# Substitutions in a minibinder against a DUF2442 domain-containing protein

The target is a DUF2442 domain-containing protein from Streptomycetaceae, possibly a single domain of it.

Target sequence: MSTAFDLDVWVREARRTPFPFTLSGVLFELPPAGELDKELLKKVNLDAPSATDIETLLKAGLGEQWPRFDEIPVPLAALGELFRQWQKHEGTPLGESPASTDS

Starting design, an 85-residue helical minibinder: SPREFKRLEQFIKIQMFKFLIRSFAYMGIEAVIKLFDHILRRASRDSLIAFRQALKELLRETRDRELRRVLRRNIRRAKRKIAAS

Backbone model:
Amino acid sequence: MSTAFDLDVWVREARRTPFPFTLSGVLFELPPAGELDKELLKKVNLDAPSATDIETLLKAGLGEQWPRFDEIPVPLAALGELFRQWQKHEGTPLGESPASTDS
Amino acid sequence: SPREFKRLEQFIKIQMFKFLIRSFAYMGIEAVIKLFDHILRRASRDSLIAFRQALKELLRETRDRELRRVLRRNIRRAKRKIAAS
């Protein structure tokens, strides 16, 4: 046996923890990328993604919180950093299947 | 400044590509390969520069041997396309 199975790691990785953040004292939550509807990926410009695509993804992820978020002025640099933190929060190493036991 | 805005645009593209690649990875390595082929076929020079950088960053973050091989191959493919553009 090359490596013992670590149940604590599996539970942590299988738990799709929302990404919380605050802006102007308001708490927002974004789902992990794996929970976004894959139809959403058809709306993103896959070969030339831009700040507009960040907005598309944030609108989808924030859902009912989007109008509240949209009212708050956010510098473009801060928006980029938010997106960087969101994609890092996913945390799942590339090549792993997060749904190996589902369906 | 215009230069700082350009750097910010590239930073955003890099983060977007990393997000897309992670999202497609949930569907398996074949989905990732198809995504890379699509990007390499269609992307502009600026997008390819960001794409290559995203691949290099993800390479440092992945442990799966087969995915690492795919990432390295496409880093080379992107470099060639950038040089030819």

The target's site combines hydrophobic helical residues (Leu41, Ile54, Leu57, Leu76, Phe83), a loop carrying Val44, Leu46, Asp47 and Pro49, and polar side chains such as Arg84 and Gln87. The binder meets it mainly through helix 1. All structures here are modeled, so every binding effect is a prediction, not a measurement. Each mutant is built on and compared with the working design, the best so far.

## F19L and R22Q

Once F19L and R22Q are introduced, the predicted interaction weakens. In binder helix 1, Leu19 keeps target Phe83 and Trp86 but loses the phenylalanine's contacts with Leu36 and Leu57. Binder Gln22 preserves the arginine's hydrogen bond to target Gln87. The binder shifts, perhaps because leucine underfills this hydrophobic patch.

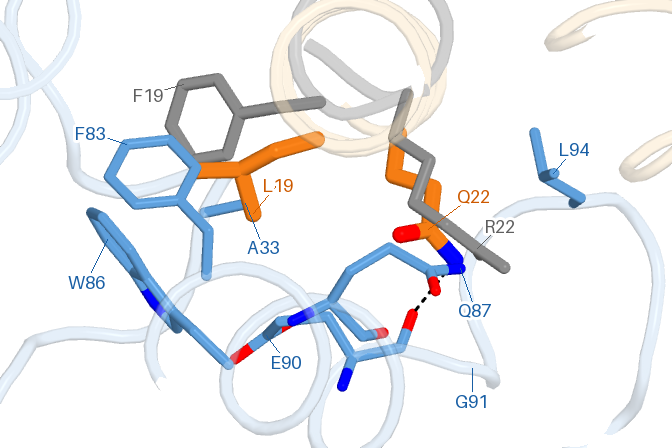
F19L and R22Q, with old side chains gray and new ones orange, near target Ala33, Phe83, Trp86, Gln87 and Leu94 in blue. In every panel, a dashed line is a polar contact in that particular model; some don't hold up in repeat predictions, and the text doesn't count them.

## F11Q and H38I

The binder with F11Q and H38I is predicted to underperform the working design. Phe11, in binder helix 1, lies against target Gly80 and Arg84, whereas glutamine finds no lasting partner. Binder position 38, in helix 2, is marginal with either residue. Losing the ring over the glycine is the likelier cost.

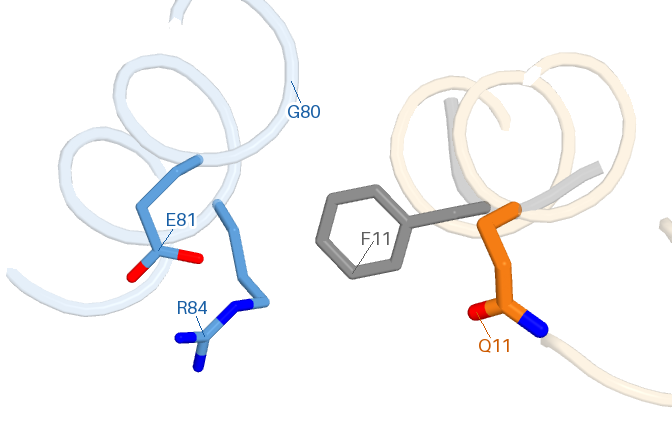
F11Q with target Gly80, Glu81 and Arg84.

## I21Q and R42V

The I21Q and R42V mutant looks like a large step backward in predicted binding. It cannot be placed reliably, so only the old contacts offer clues. Binder Ile21 has no stable target partner, while Arg42 in helix 2 forms a salt bridge with target Asp47. Valine cannot supply that charge pairing, which may explain the drop.

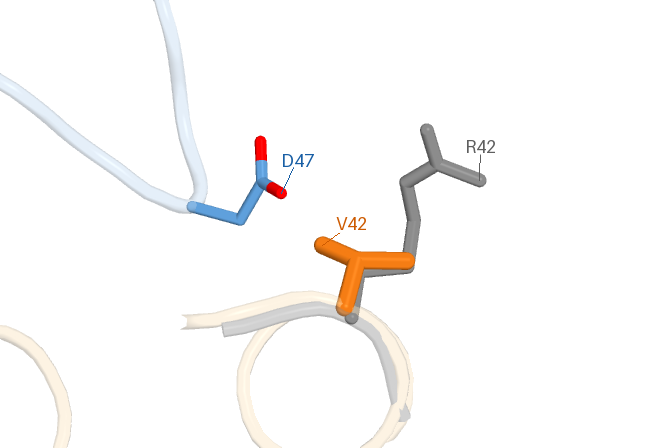
R42V, superimposed on the working design's pose, with target Asp47.

## F19I and Y26T

The modeled complex suggests that F19I with Y26T loosens binding. Binder Ile19 no longer reaches target Ala33, Leu36 or Leu57, and Thr26, further along helix 1, only grazes target Gly34, where the tyrosine rests. As with leucine, a smaller side chain at 19 appears to leave hydrophobic surface uncovered.

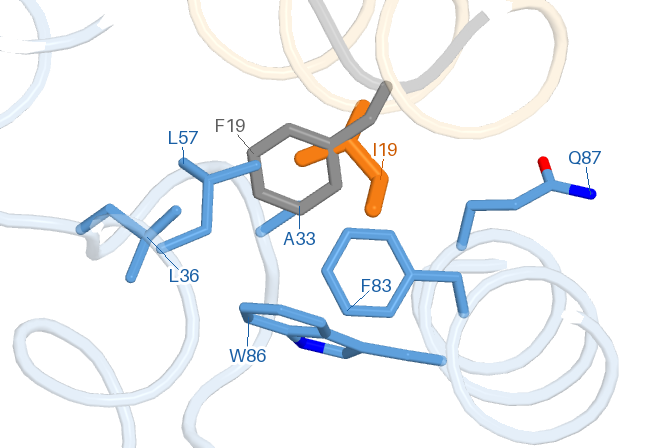
F19I among target Ala33, Leu36, Leu57, Phe83, Trp86 and Gln87.

## L8I and S47N

For predicted binding, L8I with S47N is strongly beneficial. Ile8 in binder helix 1 keeps target Leu76 and Ala77. In helix 3, Asn47 trades the serine's hydrogen bond to the target Asp47 backbone for contact with Ala48. Binder Phe11 also reaches target Glu81, and binder Lys13 hydrogen-bonds to the backbone of target Pro49. Helix 1 may sit more snugly, though neither substitution can be credited alone. Both enter the working design.

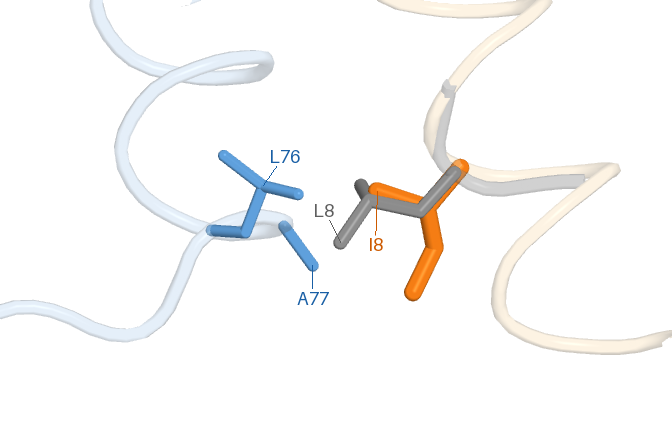
L8I beside target Leu76 and Ala77.

## F17Y and Y26F

With F17Y and Y26F in place, the modeled interaction weakens sharply. In binder helix 1, Tyr17 stays on target Pro49 and adds a hydrogen bond to the Asp47 backbone. Binder Phe26 keeps target Gly34 but loses Glu90, and the bond from binder Lys13 disappears. The new hydrogen bond may not repay the cost of stripping water from the hydroxyl.

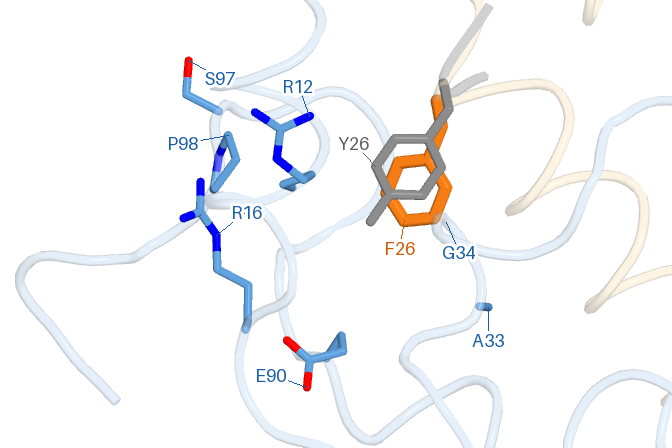
Y26F with target residues including Ala33, Gly34 and Glu90.

## F5L and K13A

The binder with F5L and K13A is predicted to outbind the working design. Both helix 1 residues retreat: Leu5 only brushes target Leu76, and Ala13 gives up the hydrogen bond to target Pro49. Binder Ile12, Gln15 and Phe17 gain contact with target Ser50, Phe83 and Asp47 respectively, although Gln15 loses its bond to target Gln87. Smaller side chains may let the helix settle differently. Both are carried forward.

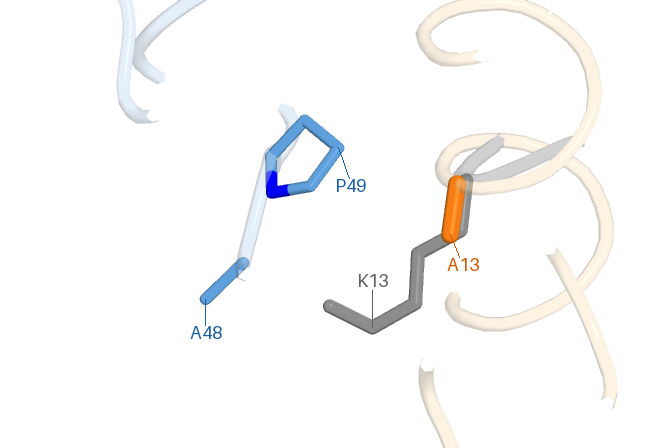
K13A next to target Ala48 and Pro49.

## F11Y and N47A

Honestly, the F11Y and N47A mutant looks like a major setback in the predictions. Binder Tyr11 keeps target Gly80 and hydrogen-bonds to Glu81 and Arg84, while binder Ala47 largely lets go of target Ala48. Bonds to charged side chains compete with water and may add little, and the lost asparagine could matter too.

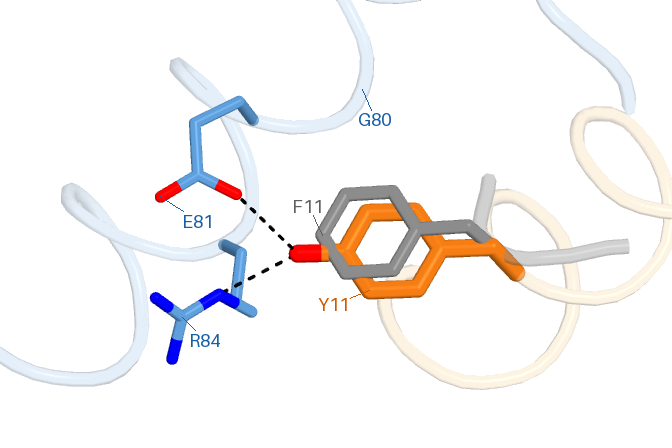
F11Y with target Gly80, Glu81 and Arg84.

## I21T and Y26R

Modeling suggests that I21T with Y26R tightens binding. Position 21 in binder helix 1 skims target Leu94 before and after. Binder Arg26 replaces the tyrosine's contact with target Lys38 by glancing approaches to Ala33, Gly34 and Glu90. Attraction to that glutamate is conceivable, but the contacts do not explain the gain. Both substitutions join the working design.

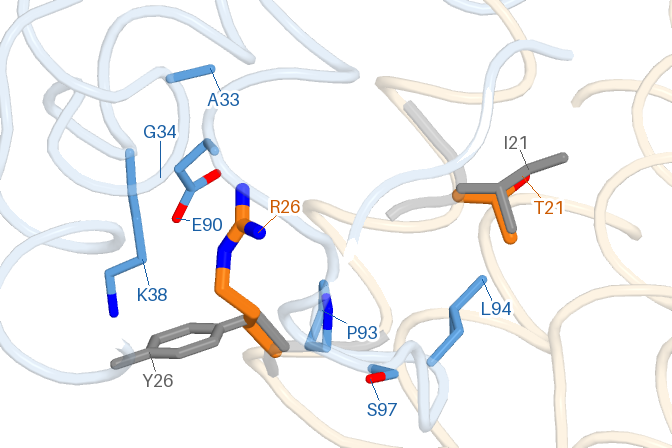
Y26R and I21T near target Ala33, Gly34, Lys38, Glu90 and Leu94.

## F17Y and F19L

For computed binding, F17Y with F19L is very harmful. Binder Tyr17 again hydrogen-bonds to the target Asp47 backbone, while binder Leu19 picks up target Ala33 but loses Leu41 and Leu57. Each substitution has now fared poorly with different partners, which argues for phenylalanine at both positions without isolating either effect.

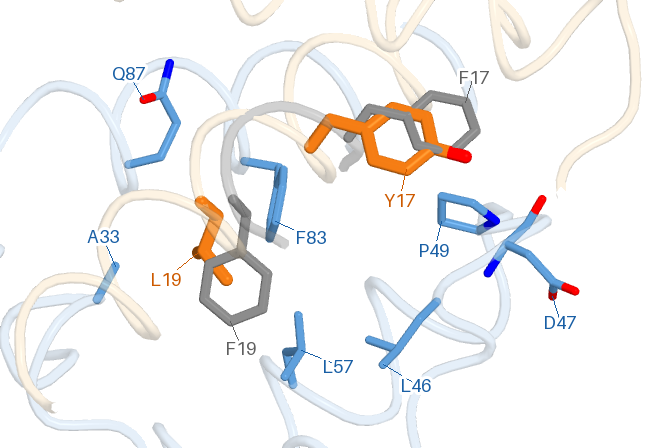
F19L and F17Y with target Ala33, Asp47, Pro49, Leu57, Phe83 and Gln87.

## I12M and A13F

Once I12M and A13F are introduced, the predicted interaction becomes much weaker. In binder helix 1, Met12 retains target Ile54 and Leu76 but exchanges Ser50 and Ala51 for Gly80. Binder Phe13 now leans on target Pro49. Extra bulk here may disturb the fit along the target loop, since binder Phe24 also loses target Leu46.

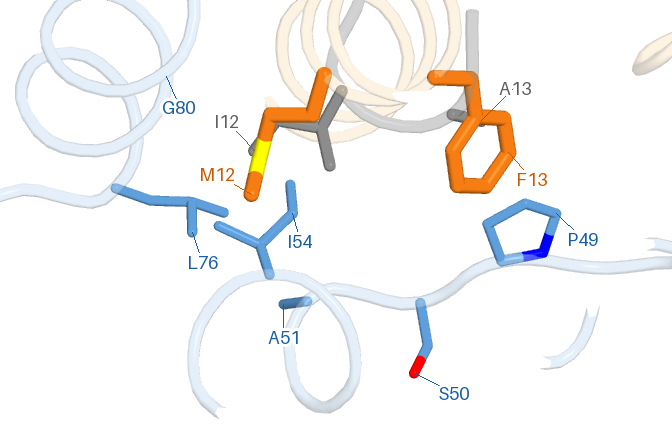
I12M and A13F among target Pro49, Ser50, Ala51, Ile54, Leu76 and Gly80.

## A43Y and L67Y

The binder carrying A43Y and L67Y is expected to bind less well than the working design. Ala43, in a binder loop, sits against target Asp47, but tyrosine there holds no lasting contact. In helix 4, Tyr67 keeps target Leu94 and adds Gly95. That peripheral gain may not offset looser packing around Asp47.

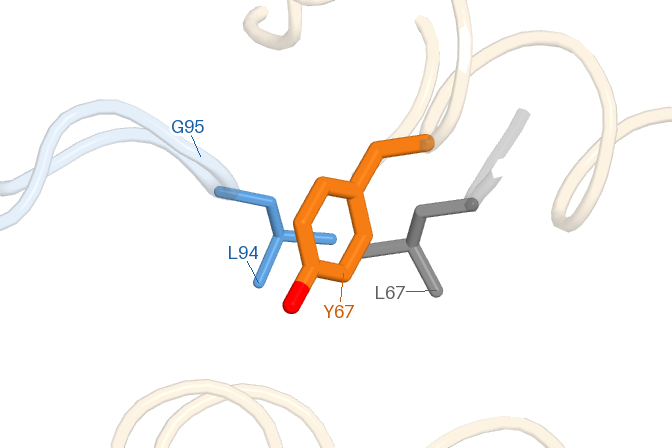
L67Y beside target Leu94 and Gly95.

## L20K and L67F

The L20K and L67F mutant looks far worse in the predictions, and its placement is uncertain. Leu20, in binder helix 1, normally covers target Val44 and Leu46, so lysine would bring a charge onto nonpolar surface. That seems more disruptive than exchanging hydrophobic residues beside target Leu94, though the effects are not separated.

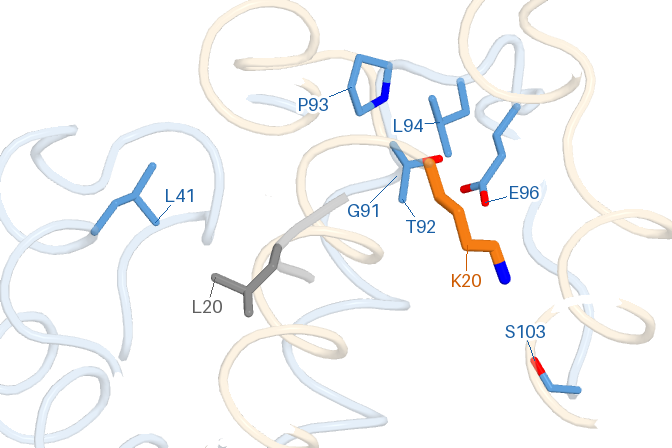
L20K, overlaid on the working design's pose, with target residues including Leu41, Pro93 and Leu94.

## I8V and T62W

The modeled complex suggests that I8V with T62W leaves binding about the same. Binder Val8 still meets target Leu76 and Ala77, so a smaller β-branched residue seems sufficient. In a binder loop, Thr62 hardly reaches target Leu94, and tryptophan makes no stable contact. Neither substitution is kept.

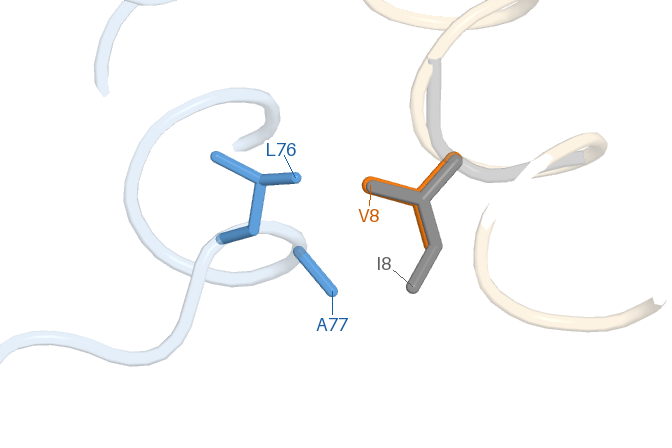
I8V beside target Leu76 and Ala77.

## I8L and M16F

For predicted binding, I8L with M16F is harmful. Binder Leu8 touches the same target residues as isoleucine. Midway along helix 1, Met16 lies among target Pro49, Asp53, Ile54, Leu57 and Phe83; phenylalanine loses Ile54 and gains Val44. A rigid ring may fit less well than flexible methionine, but the return to leucine could also contribute.

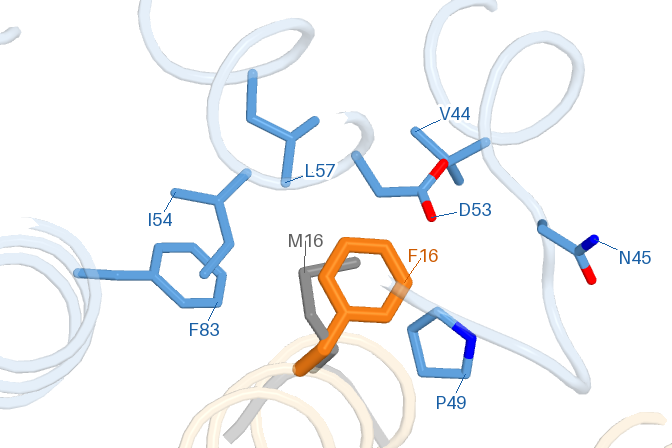
M16F among target Val44, Pro49, Asp53, Ile54, Leu57 and Phe83.

## M16Q and R42N

With M16Q and R42N introduced, the computed interaction weakens greatly, and no trustworthy binding arrangement emerges. Binder Gln16 would put an amide into the methionine's largely hydrophobic pocket, while binder Asn42 cannot form the salt bridge to target Asp47. Either change could account for the decline.

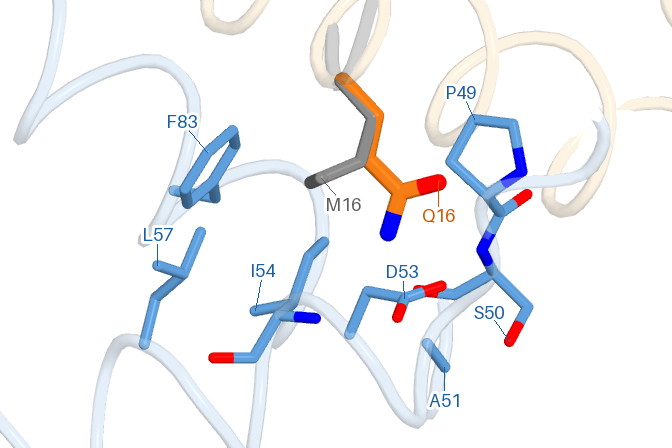
M16Q, placed on the working design's pose, with target Pro49, Asp53, Ile54, Leu57 and Phe83.

## Q15W and F19M

The binder with Q15W and F19M is predicted to fall far short of the working design. Its new contacts cannot be assigned with confidence. In binder helix 1, Gln15 lies against target Phe83 and Arg84, where tryptophan may be too bulky. Methionine at 19 removes the ring spanning target Leu41, Leu57, Phe83 and Gln87.

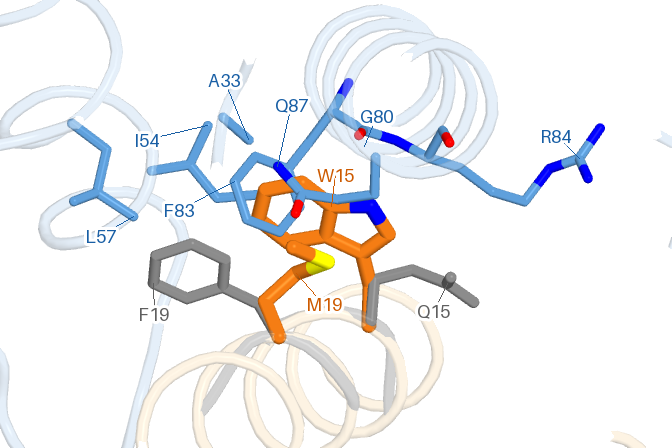
Q15W and F19M, superimposed on the working design's pose, with target Leu57, Phe83, Arg84 and Gln87.

## F24G and L58F

Honestly, the F24G and L58F mutant looks like a big step backward for modeled binding. Binder Gly24 gives up the ring that covers target Leu41 and Leu46, and Phe58 in helix 3 loses the leucine's contact with target Leu94. The binder moves on the site. Besides removing hydrophobic packing, glycine may destabilize helix 1.

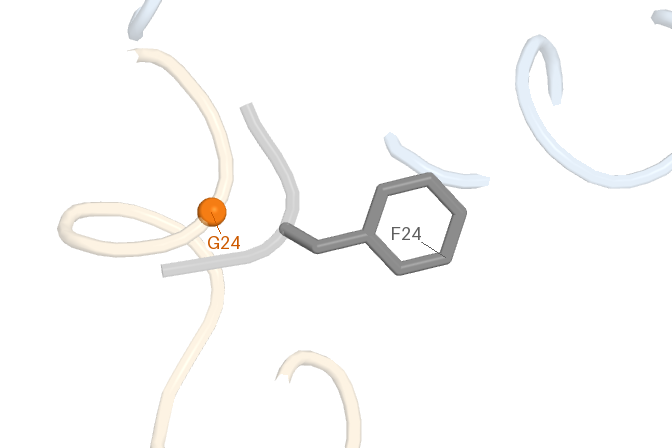
F24G, with the previous binder overlaid on the new pose and no target residue near enough to draw.

## The overall best design

The best design carries F5L, L8I, K13A, I21T, Y26R and S47N. Its predicted binding is far better than that of the start, and its interface is modeled with confidence.

Final sequence: SPRELKRIEQFIAIQMFKFLTRSFARMGIEAVIKLFDHILRRASRDNLIAFRQALKELLRETRDRELRRVLRRNIRRAKRKIAAS

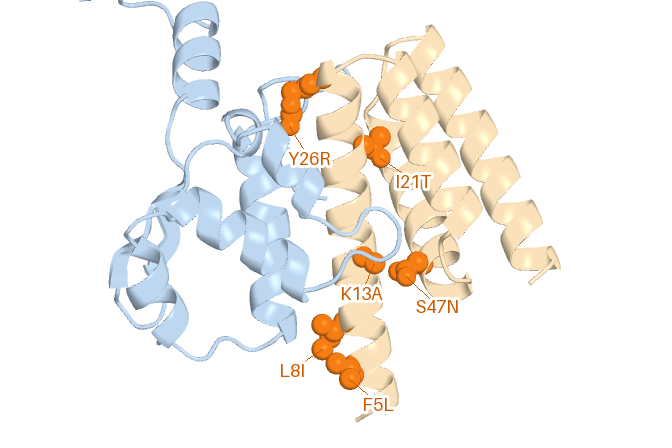
The whole final complex, with the target pale blue, the binder pale orange and side chains that differ from the start as orange spheres.

## What this target wants from a binder

The predictions favor a mostly hydrophobic face on binder helix 1, although paired substitutions make each preference an inference. That face has isoleucine or valine at 8 against target Leu76, Phe11 over target Gly80, Ile12 and flexible Met16 around target Ile54, and Gln15 beside target Phe83. Binder Phe17 covers target Pro49, Phe19 reaches target Leu57, and Leu20 and Phe24 meet target Leu46.

Beyond that helix, the models favor positively charged Arg42 and small Ala43 at target Asp47, with binder Asn47 beside target Ala48. Smaller residues at binder positions 5, 13 and 21 and arginine at 26 accompany predicted gains.

The predictions disfavor polar or charged residues on the hydrophobic face, smaller side chains at 19 or 24, added bulk at 13, 15 or 43, and loss of the salt bridge. Mutants with tyrosine at 11 or 17 also fare poorly despite new hydrogen bonds, so preserving the nonpolar fit appears to matter more than adding polar contacts.